# Changes to a nanobody modelled against a molybdopterin synthase sulfur carrier subunit

The target was the molybdopterin synthase sulfur carrier subunit from a Myxococcales bacterium.

Target sequence: MVEGRFGVQTPFQTLSSDSRLMGIEVLLFGPLAESFGAECLRMDYVEGMRCADLHAQLHQLRPDLSSLLDSCRWAQNHRFVSLDSLVMRTDELAVIPPVAGG

Starting nanobody, numbered sequentially along the chain like the target: QVQLQESGGGLVQAGGSLTLSCAVSGLTFSTSNMGWFRQAPGKEREFVAAILSGSGSTYYTDSVKGRFTISRDNAKNTVFLQMNSLKPEDTAVYYCAARELTLDRSLGEVSISDYWGQGTQVTVSS

Modelled complex:
């Protein structure tokens, strides 16, 4: 008996065992996490992509949150980064809303 | 049901050009990342090109950069691969691929689904 997703889907990247793990984890904080109902989303990963690509995907998933998303900063491996930062599959990514006046 | 249907493959002389098309139905095309992969005889399927939803950013494997162009038409649910300056080593079955992200707002979960076409043969003779 085949477990998992045999015969239904294959990873977007190559068929190595690591490429069968779909996506990259993006941590959500504060009001963004509350609005999504989740503290972590698994988003699509394409080798060579930048944080701007994931930012655009979040806008498409939740267009009603566009203003909030545009106020957020991105962190990569515990450091704030610009949207043009290159994303590696092993990165820990976070989307952090402003904390002013909580 | 999701269907990805490639067309435009065939036999072409080295240095020539082909345009592949992939018509997509049964999924939310505008929020799907689209890509092309290829598989030569006796080799594993390899990534060729991707075009991302939202940003529209494109990515290519090194061996095709400057020669191949991926594009999409969201109104027609179609992705294209323009292949120029073809070489015999580009000979392969070319597969259209889609990665659909679906948000379940009640559960706060994102689902990622992969879909593949049946492939179209491209043969480049020297």
């Amino acid at each position: 008996m085949v477990e998992g997703r045999f015969g239904v889907q294959t990873p977007f990247q190559t068929l190595s065992s690591d490429s069968r793990l779909m996506g990259i984890e993006v941590l959500l904080f504060g009001p963004l996490a509350e609005s999504f109902g989740a503290e972590c989303l698994r988003m699509d990963y394409v080798e060579g992509m930048r944080c701007a690509d994931l930012h655009a995907q979040l806008h498409q998933l939740r267009p009603d949150l566009s203003s909030l998303l545009d106020s957020c900063r991105w962190a990569q491996n515990h450091r704030f980064v610009s949207l043009d930062s290159l994303v590696m599959r092993t990165d820990e990514l976070a989307v952090i809303p402003p904390v002013a006046g909580g | 049901q999701v269907q990805l249907q490639e067309s435009g493959g065939g036999l072409v002389q080295a240095g020539g050009s082909l345009t592949l098309s992939c018509a997509v139905s049964g999924l939310t095309f505008s929020t799907s990342n689209m890509g092309w992969f290829r598989q030569a005889p006796g080799k594993e399927r390899e990534f060729v090109a991707a075009i991302l939803s939202g940003s529209g950013s494109t990515y290519y494997t090194d061996s095709v950069k400057g020669r191949f162009t991926i594009s999409r038409d969201n109104a027609k649910n179609t992705v294209f691969l323009q292949m120029n300056s073809l070489k015999p080593e580009d000979t392969a079955v070319y597969y259209c691929a889609a990665r659909e992200l679906t948000l379940d707002r009640s559960l706060g979960e994102v689902s990622i689904s992969d879909y593949w076409g049946q492939g179209t043969q491209v043969t480049v003779s020297s």

All structures and binding outcomes described here were predicted by computer, and none was measured.

Mutant 1. Gly54Arg + Ile112Phe was made on the starting nanobody, the initial template. Gly54 in CDR2 formed a backbone hydrogen bond to target Gln60, and Ile112 in CDR3 lay against target Met22 and Arg42. The variant was predicted to lose much of the template's affinity and was discarded. No reliable binding pose emerged. Both changes added bulk at contact points, so crowding was a plausible cause, though their effects could not be separated.

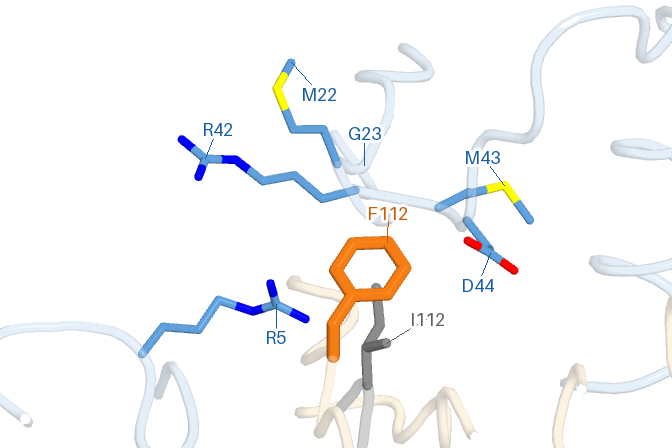
Binder Ile112Phe near target Met22, Arg42 and Asp44, with the old side chain in gray, the new one in orange and target residues in blue. Only one of the repeated predictions is pictured each time, with dashes for its possible hydrogen bonds; the text goes by what most predictions agree on, which may be fewer bonds.

Mutant 2. In Tyr59Asp + Asp114Tyr, the original CDR2 tyrosine had covered target Val46, Gly48 and Met49 and hydrogen-bonded to target Asp53, while Asp114 in CDR3 had rested on target Met22. The pair seemed to diminish predicted affinity sharply, and the template was kept. The complex could not be modelled with confidence. An aspartate at position 59 would strip the ring from a largely nonpolar patch and bring a negative charge near target Asp53, although Tyr114 may also have contributed.

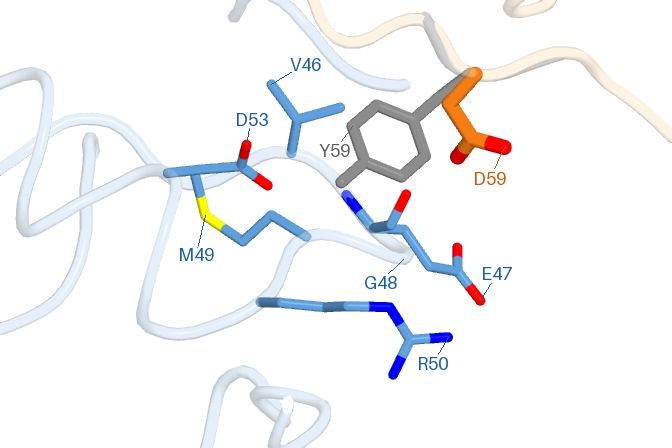
Binder Tyr59Asp beside target Val46, Gly48, Met49 and Asp53, with the variant laid onto the template's pose.

Mutant 3. Here Gly35Tyr + Leu101Lys + Leu107Gly + Gly108Thr was examined. Gly35 in CDR1 had only grazed target Phe12. In CDR3, Leu101 had packed against target Asp44, Leu107 had brushed target Gly37, and Gly108 had lightly touched target Phe36, Gly37, Ala38 and Leu41. Predicted binding was diminished, and the changes were dropped. The nanobody adopted a different pose, in which Tyr35 met target Met22, Lys101 formed a salt bridge with target Asp44, and positions 107 and 108 made no lasting contact. The new charge pair apparently did not offset the cost of the rearrangement.

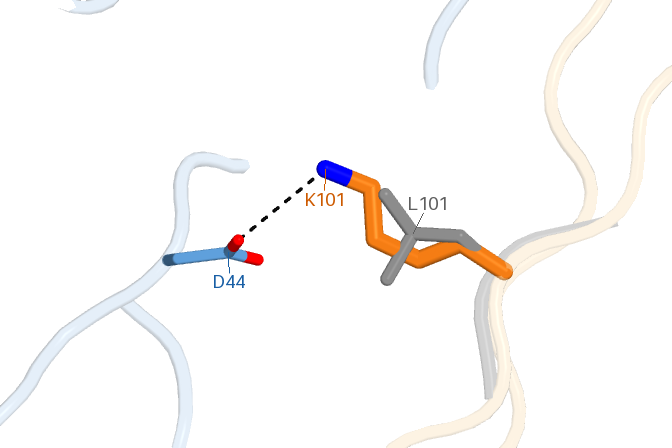
Binder Leu101Lys beside target Asp44, with the template laid onto the variant's pose.

Mutant 4. Ser30Asn + Ser57Leu + Arg105Tyr + Ile112Phe involved all three CDRs. The backbone of Ser30 had hydrogen-bonded to target Gln60, and Ser57 to target Asp53. Arg105 had formed a salt bridge with target Asp64 while pressing against the like-charged target Arg62, and Ile112 had contacted target Met22 and Arg42. The variant was expected to lose affinity heavily and was not retained. It yielded no dependable pose. Leucine at position 57 lacked the hydroxyl suited to the target aspartate, and the recurrence of Phe112 from mutant 1 cast suspicion on that change without isolating it.

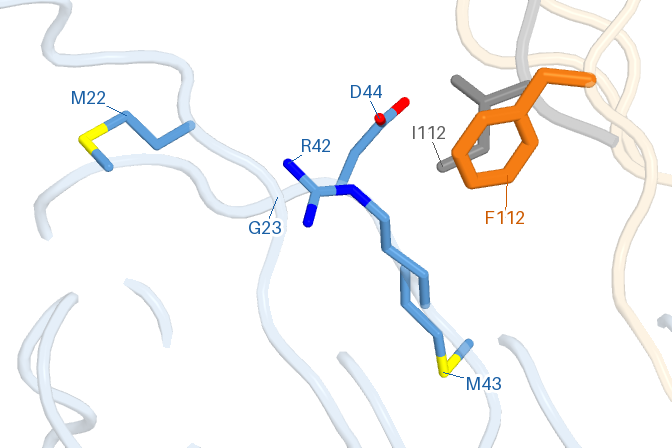
Binder Ile112Phe among target Met22, Gly23, Arg42, Met43 and Asp44.

Mutant 5. Gly108Asn + Ile112Leu altered the CDR3 glycine that skimmed target Phe36 to Ala38 and Leu41, and the isoleucine lying on target Met22 and Arg42. The pair seemed to enhance predicted affinity and became the template. In a shifted pose, Asn108 lightly touched target Phe36 and Gly37, and Leu112 packed against target Asp44. Binder Ala50 gained packing on target Val46, and Tyr59 on target Asp53. Leu101 left target Asp44, and Arg105 lost both its packing on target Arg62 and its salt bridge. The benefit may have come from better seating of CDR2, but could not be assigned to either change.

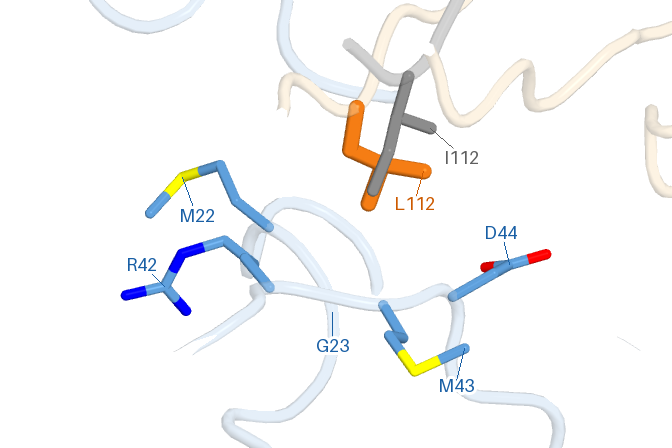
Binder Ile112Leu near target Met22, Arg42, Met43 and Asp44.

Mutant 6. Asn33Gln was examined alone, at a CDR1 position that hydrogen-bonded to target Asp44. Modelled binding was greatly diminished, so asparagine was kept. No credible pose was found. Glutamine carries the same amide on a chain one carbon longer, which suggested that this site depended on the exact reach of the side chain.

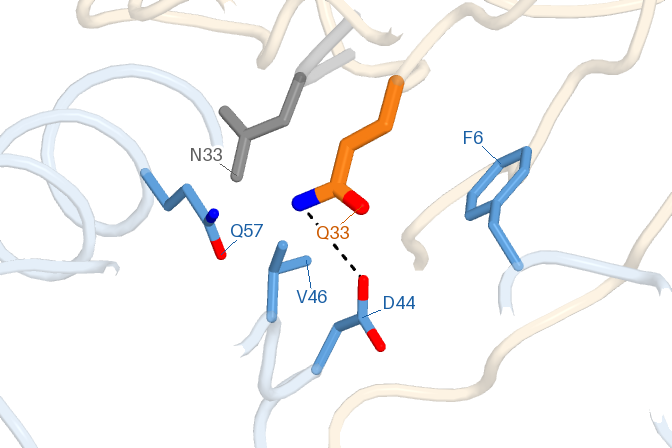
Binder Asn33Gln with target Phe6, Asp44, Val46 and Gln57.

Mutant 7. Ser53Asp replaced a CDR2 serine that hydrogen-bonded to target Gln60. The variant was predicted to lose a large part of its affinity and was set aside. The pose shifted, the new aspartate made only glancing contact with target Gln57, and neighbouring binder Gly54 lost its backbone bond to target Gln60. A small neutral hydroxyl probably suited this helix face better than a carboxylate, which is costly to bury and would add negative charge to a loop that already bound the target's Asp53.

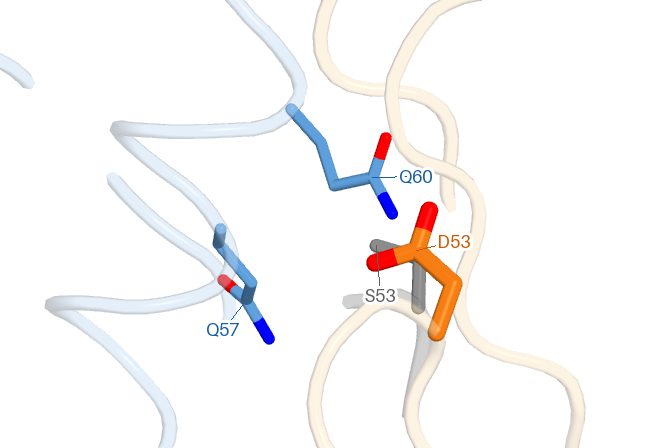
Binder Ser53Asp facing target Gln57 and Gln60.

Mutant 8. Leu101Val + Asn108Gln changed two CDR3 residues, the leucine now lying on target Met43 and the asparagine at the edge of target Phe36 and Gly37. The pair appeared to diminish predicted affinity, and the template stood. With a shift in pose, Val101 met target Leu61, Gln108 packed on target Gly37 and hydrogen-bonded to its backbone, and binder Leu112 gained contact with target Arg42 and Met43. These contacts looked favourable and did not explain the decline.

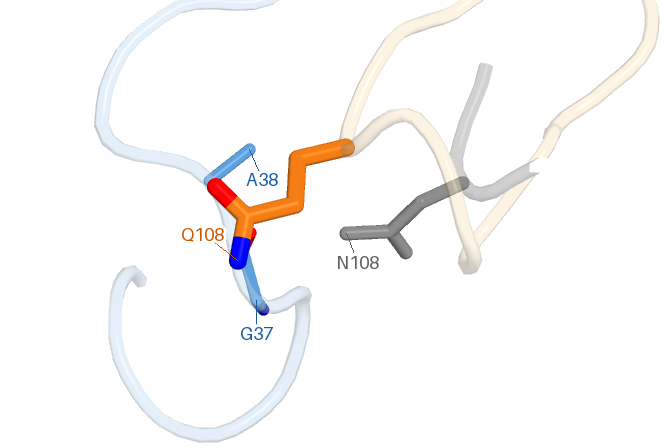
Binder Asn108Gln beside target Gly37 and Ala38, with the template laid onto the variant's pose.

Mutant 9. Next, Gly54Asp + Asp114Leu was examined. Gly54 had supplied a backbone hydrogen bond to target Gln60, whereas Asp114 had no persistent contact in this template. Predicted binding was severely diminished, and neither change was kept. The complex had no trustworthy pose. As in mutant 1, a side chain at position 54 may have crowded the target helix or strained the CDR2 turn, but an effect of Leu114 was not excluded.

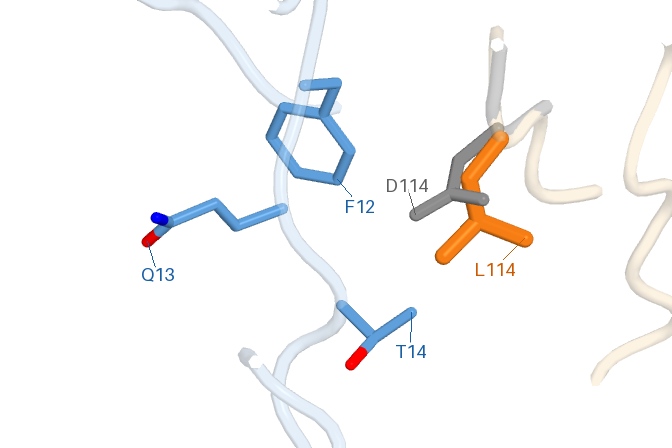
Binder Asp114Leu near target Phe12, Gln13 and Thr14, with the variant laid onto the template's pose.

Mutant 10. Arg99Gln replaced the CDR3 arginine that packed against target Asp44 and formed a salt bridge with it. The variant was computed to lose affinity steeply, and arginine was retained. No convincing pose remained. Because glutamine is shorter and uncharged, this single change pointed to the charge pair as an anchor of the interface.

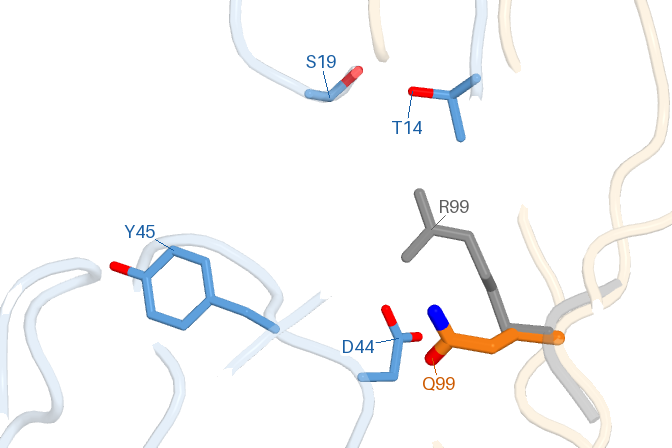
Binder Arg99Gln near target Ser19, Asp44 and Tyr45, with the variant laid onto the template's pose.

Mutant 11. Asp114Glu lengthened a CDR3 side chain that made no consistent contact with the target. It seemed to enhance predicted affinity and was carried forward in the template. The pose shifted, and Glu114 packed against target Met22. The extra methylene probably supplied the reach for this contact while preserving the charge.

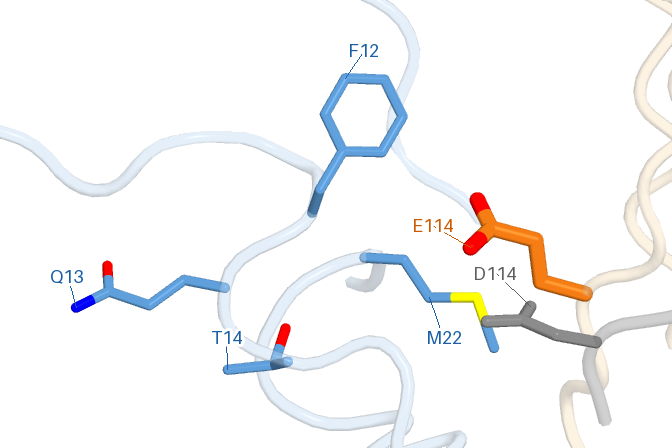
Binder Asp114Glu near target Phe12, Gln13, Thr14 and Met22.

Mutant 12. Here Asn33Phe + Tyr59Leu was examined. Asn33 had hydrogen-bonded to target Asp44, and Tyr59 had lain across target Val46, Gly48, Met49 and Asp53, hydrogen-bonding to the last. Expected binding was strongly diminished, and the template was unchanged. In a shifted pose, Phe33 packed on target Val46, and Leu59 retained only target Val46 and Gly48. Binder Thr31 and Ser53 lost hydrogen bonds to target Gln57, and Ala50 left target Val46. Loss of the Asn33 bond was a likely cause, consistent with mutant 6, and the smaller coverage by Leu59 may have added to it.

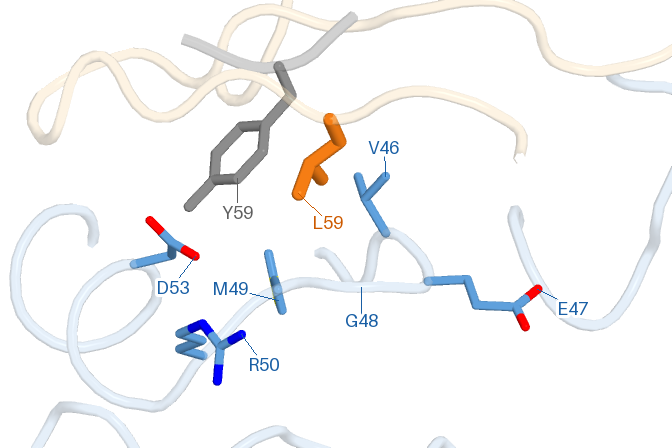
Binder Tyr59Leu beside target Val46, Gly48, Met49 and Asp53.

Mutant 13. Tyr59Phe + Leu103Ala + Arg105Tyr + Val110Trp combined the CDR2 tyrosine, with its packing and its bond to target Asp53, with three CDR3 positions. Leu103 had packed on target Arg62, Arg105 had sat close to that same positive charge, and Val110 had touched target Leu41. The variant was predicted to gain affinity and became the template. The pose shifted, and Phe59 kept target Val46, Gly48 and Met49 but no longer engaged Asp53. Ala103 made no stable contact, while Tyr105 hydrogen-bonded to target Arg62. Trp110 packed against target Phe36, Leu41 and Leu61 and hydrogen-bonded to the Phe36 backbone. Binder Thr31 gained packing on target Leu61, and Asn33 took up a bond to target Gln57 as Thr31 and Ser53 lost theirs. Ser53 also released target Gln60. Fuller hydrophobic coverage and relief of charge repulsion were plausible reasons for the gain, although no change was isolated and Tyr105 had also been present in the poorly rated mutant 4.

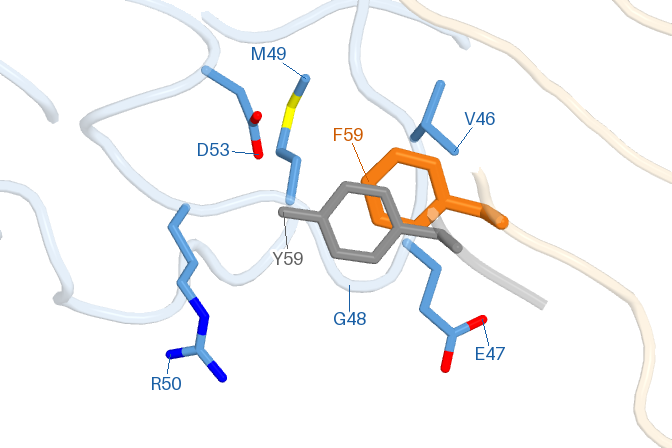
Binder Tyr59Phe with target Val46, Gly48, Met49 and Asp53.

Mutant 14. In Ser30Phe + Leu107Val, the CDR1 serine had bonded through its backbone to target Gln60, and the CDR3 leucine had lacked a regular contact. The pair seemed to leave predicted affinity about intact and was not adopted. After a shift in pose, Phe30 packed on target Gln60, Val107 stayed uninvolved, and binder Thr31 and Ser53 regained hydrogen bonds to target Gln57. These gains may simply have balanced the lost backbone bond.

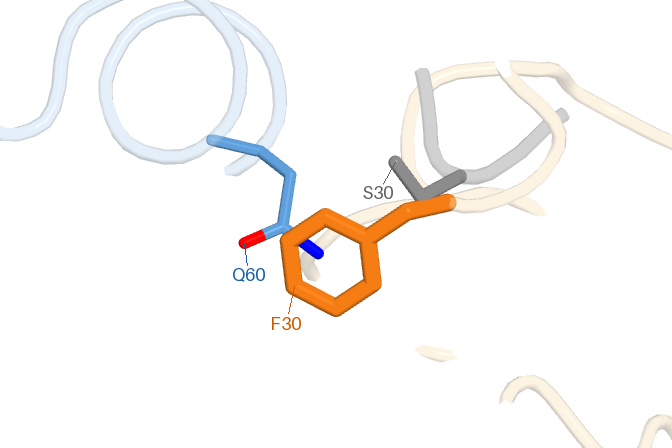
Binder Ser30Phe beside target Gln60.

Mutant 15. Leu52Phe + Gly54Asp + Glu109Tyr + Ser111Asp was then examined. In CDR2, Leu52 had packed on target Val46, Met49 and Asp53, and Gly54 had grazed target Ala56 and Gln60. Neither CDR3 residue had held a lasting contact. Predicted binding was greatly diminished, and the template was retained. The pose shifted, placing Phe52 on target Asp44, Val46, Met49 and Gln57, and Asp54 on target Ala56. Tyr109 packed on target Cys40 and hydrogen-bonded to target Arg42, with which Asp111 formed a salt bridge. Binder Phe47, Leu101 and Tyr105 also gained packing, but Thr31 left target Gln60 and Leu61, and Ser55 lost its bond to target Asp53. Enlarging CDR2 may have displaced it from the helix at a cost that the new contacts did not repay.

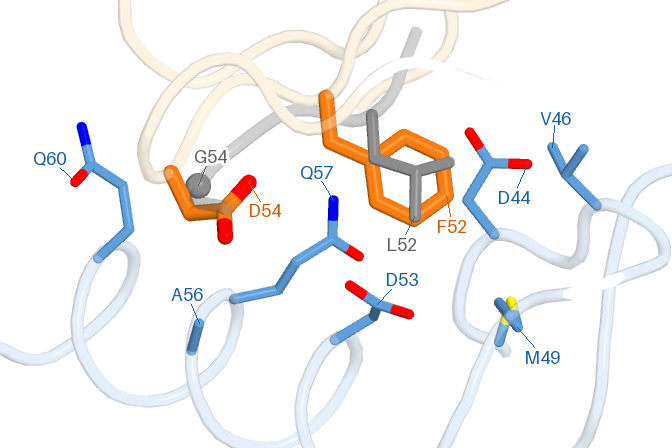
Binder Leu52Phe + Gly54Asp with target Asp44, Val46, Met49, Asp53, Ala56, Gln57 and Gln60.

Mutant 16. Leu52Ile + Ser55Trp altered the CDR2 leucine on target Val46, Met49 and Asp53, and the serine that packed on and hydrogen-bonded to target Asp53. The variant was predicted to lose affinity and was discarded. In the shifted pose, Ile52 kept target Met49 and Asp53 but not Val46, and Trp55 lay on target Ala52 and Ala56 without the bond to Asp53. Binder Gly54 regained its backbone bond to target Gln60, while Thr31 left target Leu61. The added packing probably did not make up for the lost hydrogen bond and the reduced coverage at position 52.

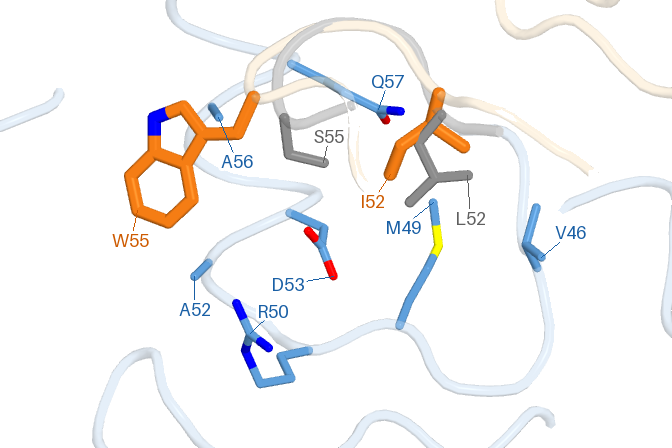
Binder Leu52Ile + Ser55Trp with target Val46, Met49, Ala52, Asp53 and Ala56.

The best design overall was mutant 13, which differed from the start by Tyr59Phe + Leu103Ala + Arg105Tyr + Gly108Asn + Val110Trp + Ile112Leu + Asp114Glu. It was predicted to bind far better than the starting nanobody, and its interface was modelled with confidence.

Final sequence: QVQLQESGGGLVQAGGSLTLSCAVSGLTFSTSNMGWFRQAPGKEREFVAAILSGSGSTFYTDSVKGRFTISRDNAKNTVFLQMNSLKPEDTAVYYCAARELTADYSLNEWSLSEYWGQGTQVTVSS

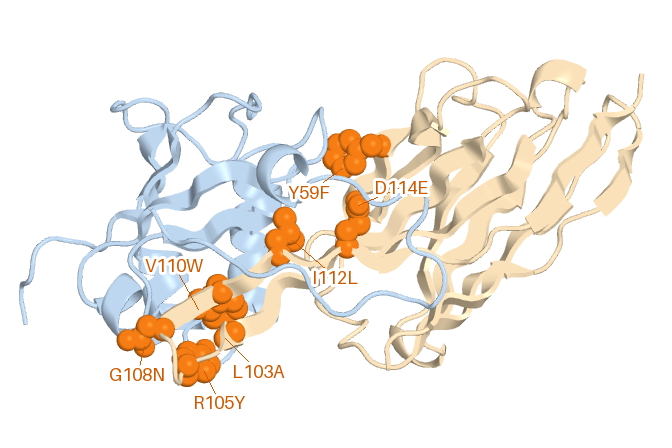
The whole final complex, with the target in pale blue, the binder in pale orange and side chains differing from the start as orange spheres.

The predictions favoured a binder that met target Asp44 with a positively charged arginine at position 99 and a short amide, asparagine, at 33, with Leu112 packed alongside. On the target helix, they favoured the small hydroxyls of Ser55 and Ser57 at Asp53, and Ser30 and Thr31 at Gln60. The target patch of Val46, Gly48 and Met49 was best covered by Ala50, Leu52 and an aromatic ring at 59, whose hydroxyl appeared dispensable. As part of a combined change, the predictions also favoured a large aromatic residue at 110 against target Phe36, Leu41 and Leu61, and a neutral hydrogen-bonding residue at 105 beside target Arg62. Glutamate was preferred to aspartate at 114, although its contact with target Met22 was not evident in the final model.

The clearest changes to avoid, each predicted to weaken binding on its own, were lengthening Asn33, neutralising Arg99 and placing an acid at binder position 53. Replacing Gly54, introducing phenylalanine at 112 and removing the ring at 59 were also disfavoured, though only ever alongside other changes. Added salt bridges or packing did not ensure a predicted gain, particularly when the contacts of CDR1 and CDR2 with the target helix were disturbed.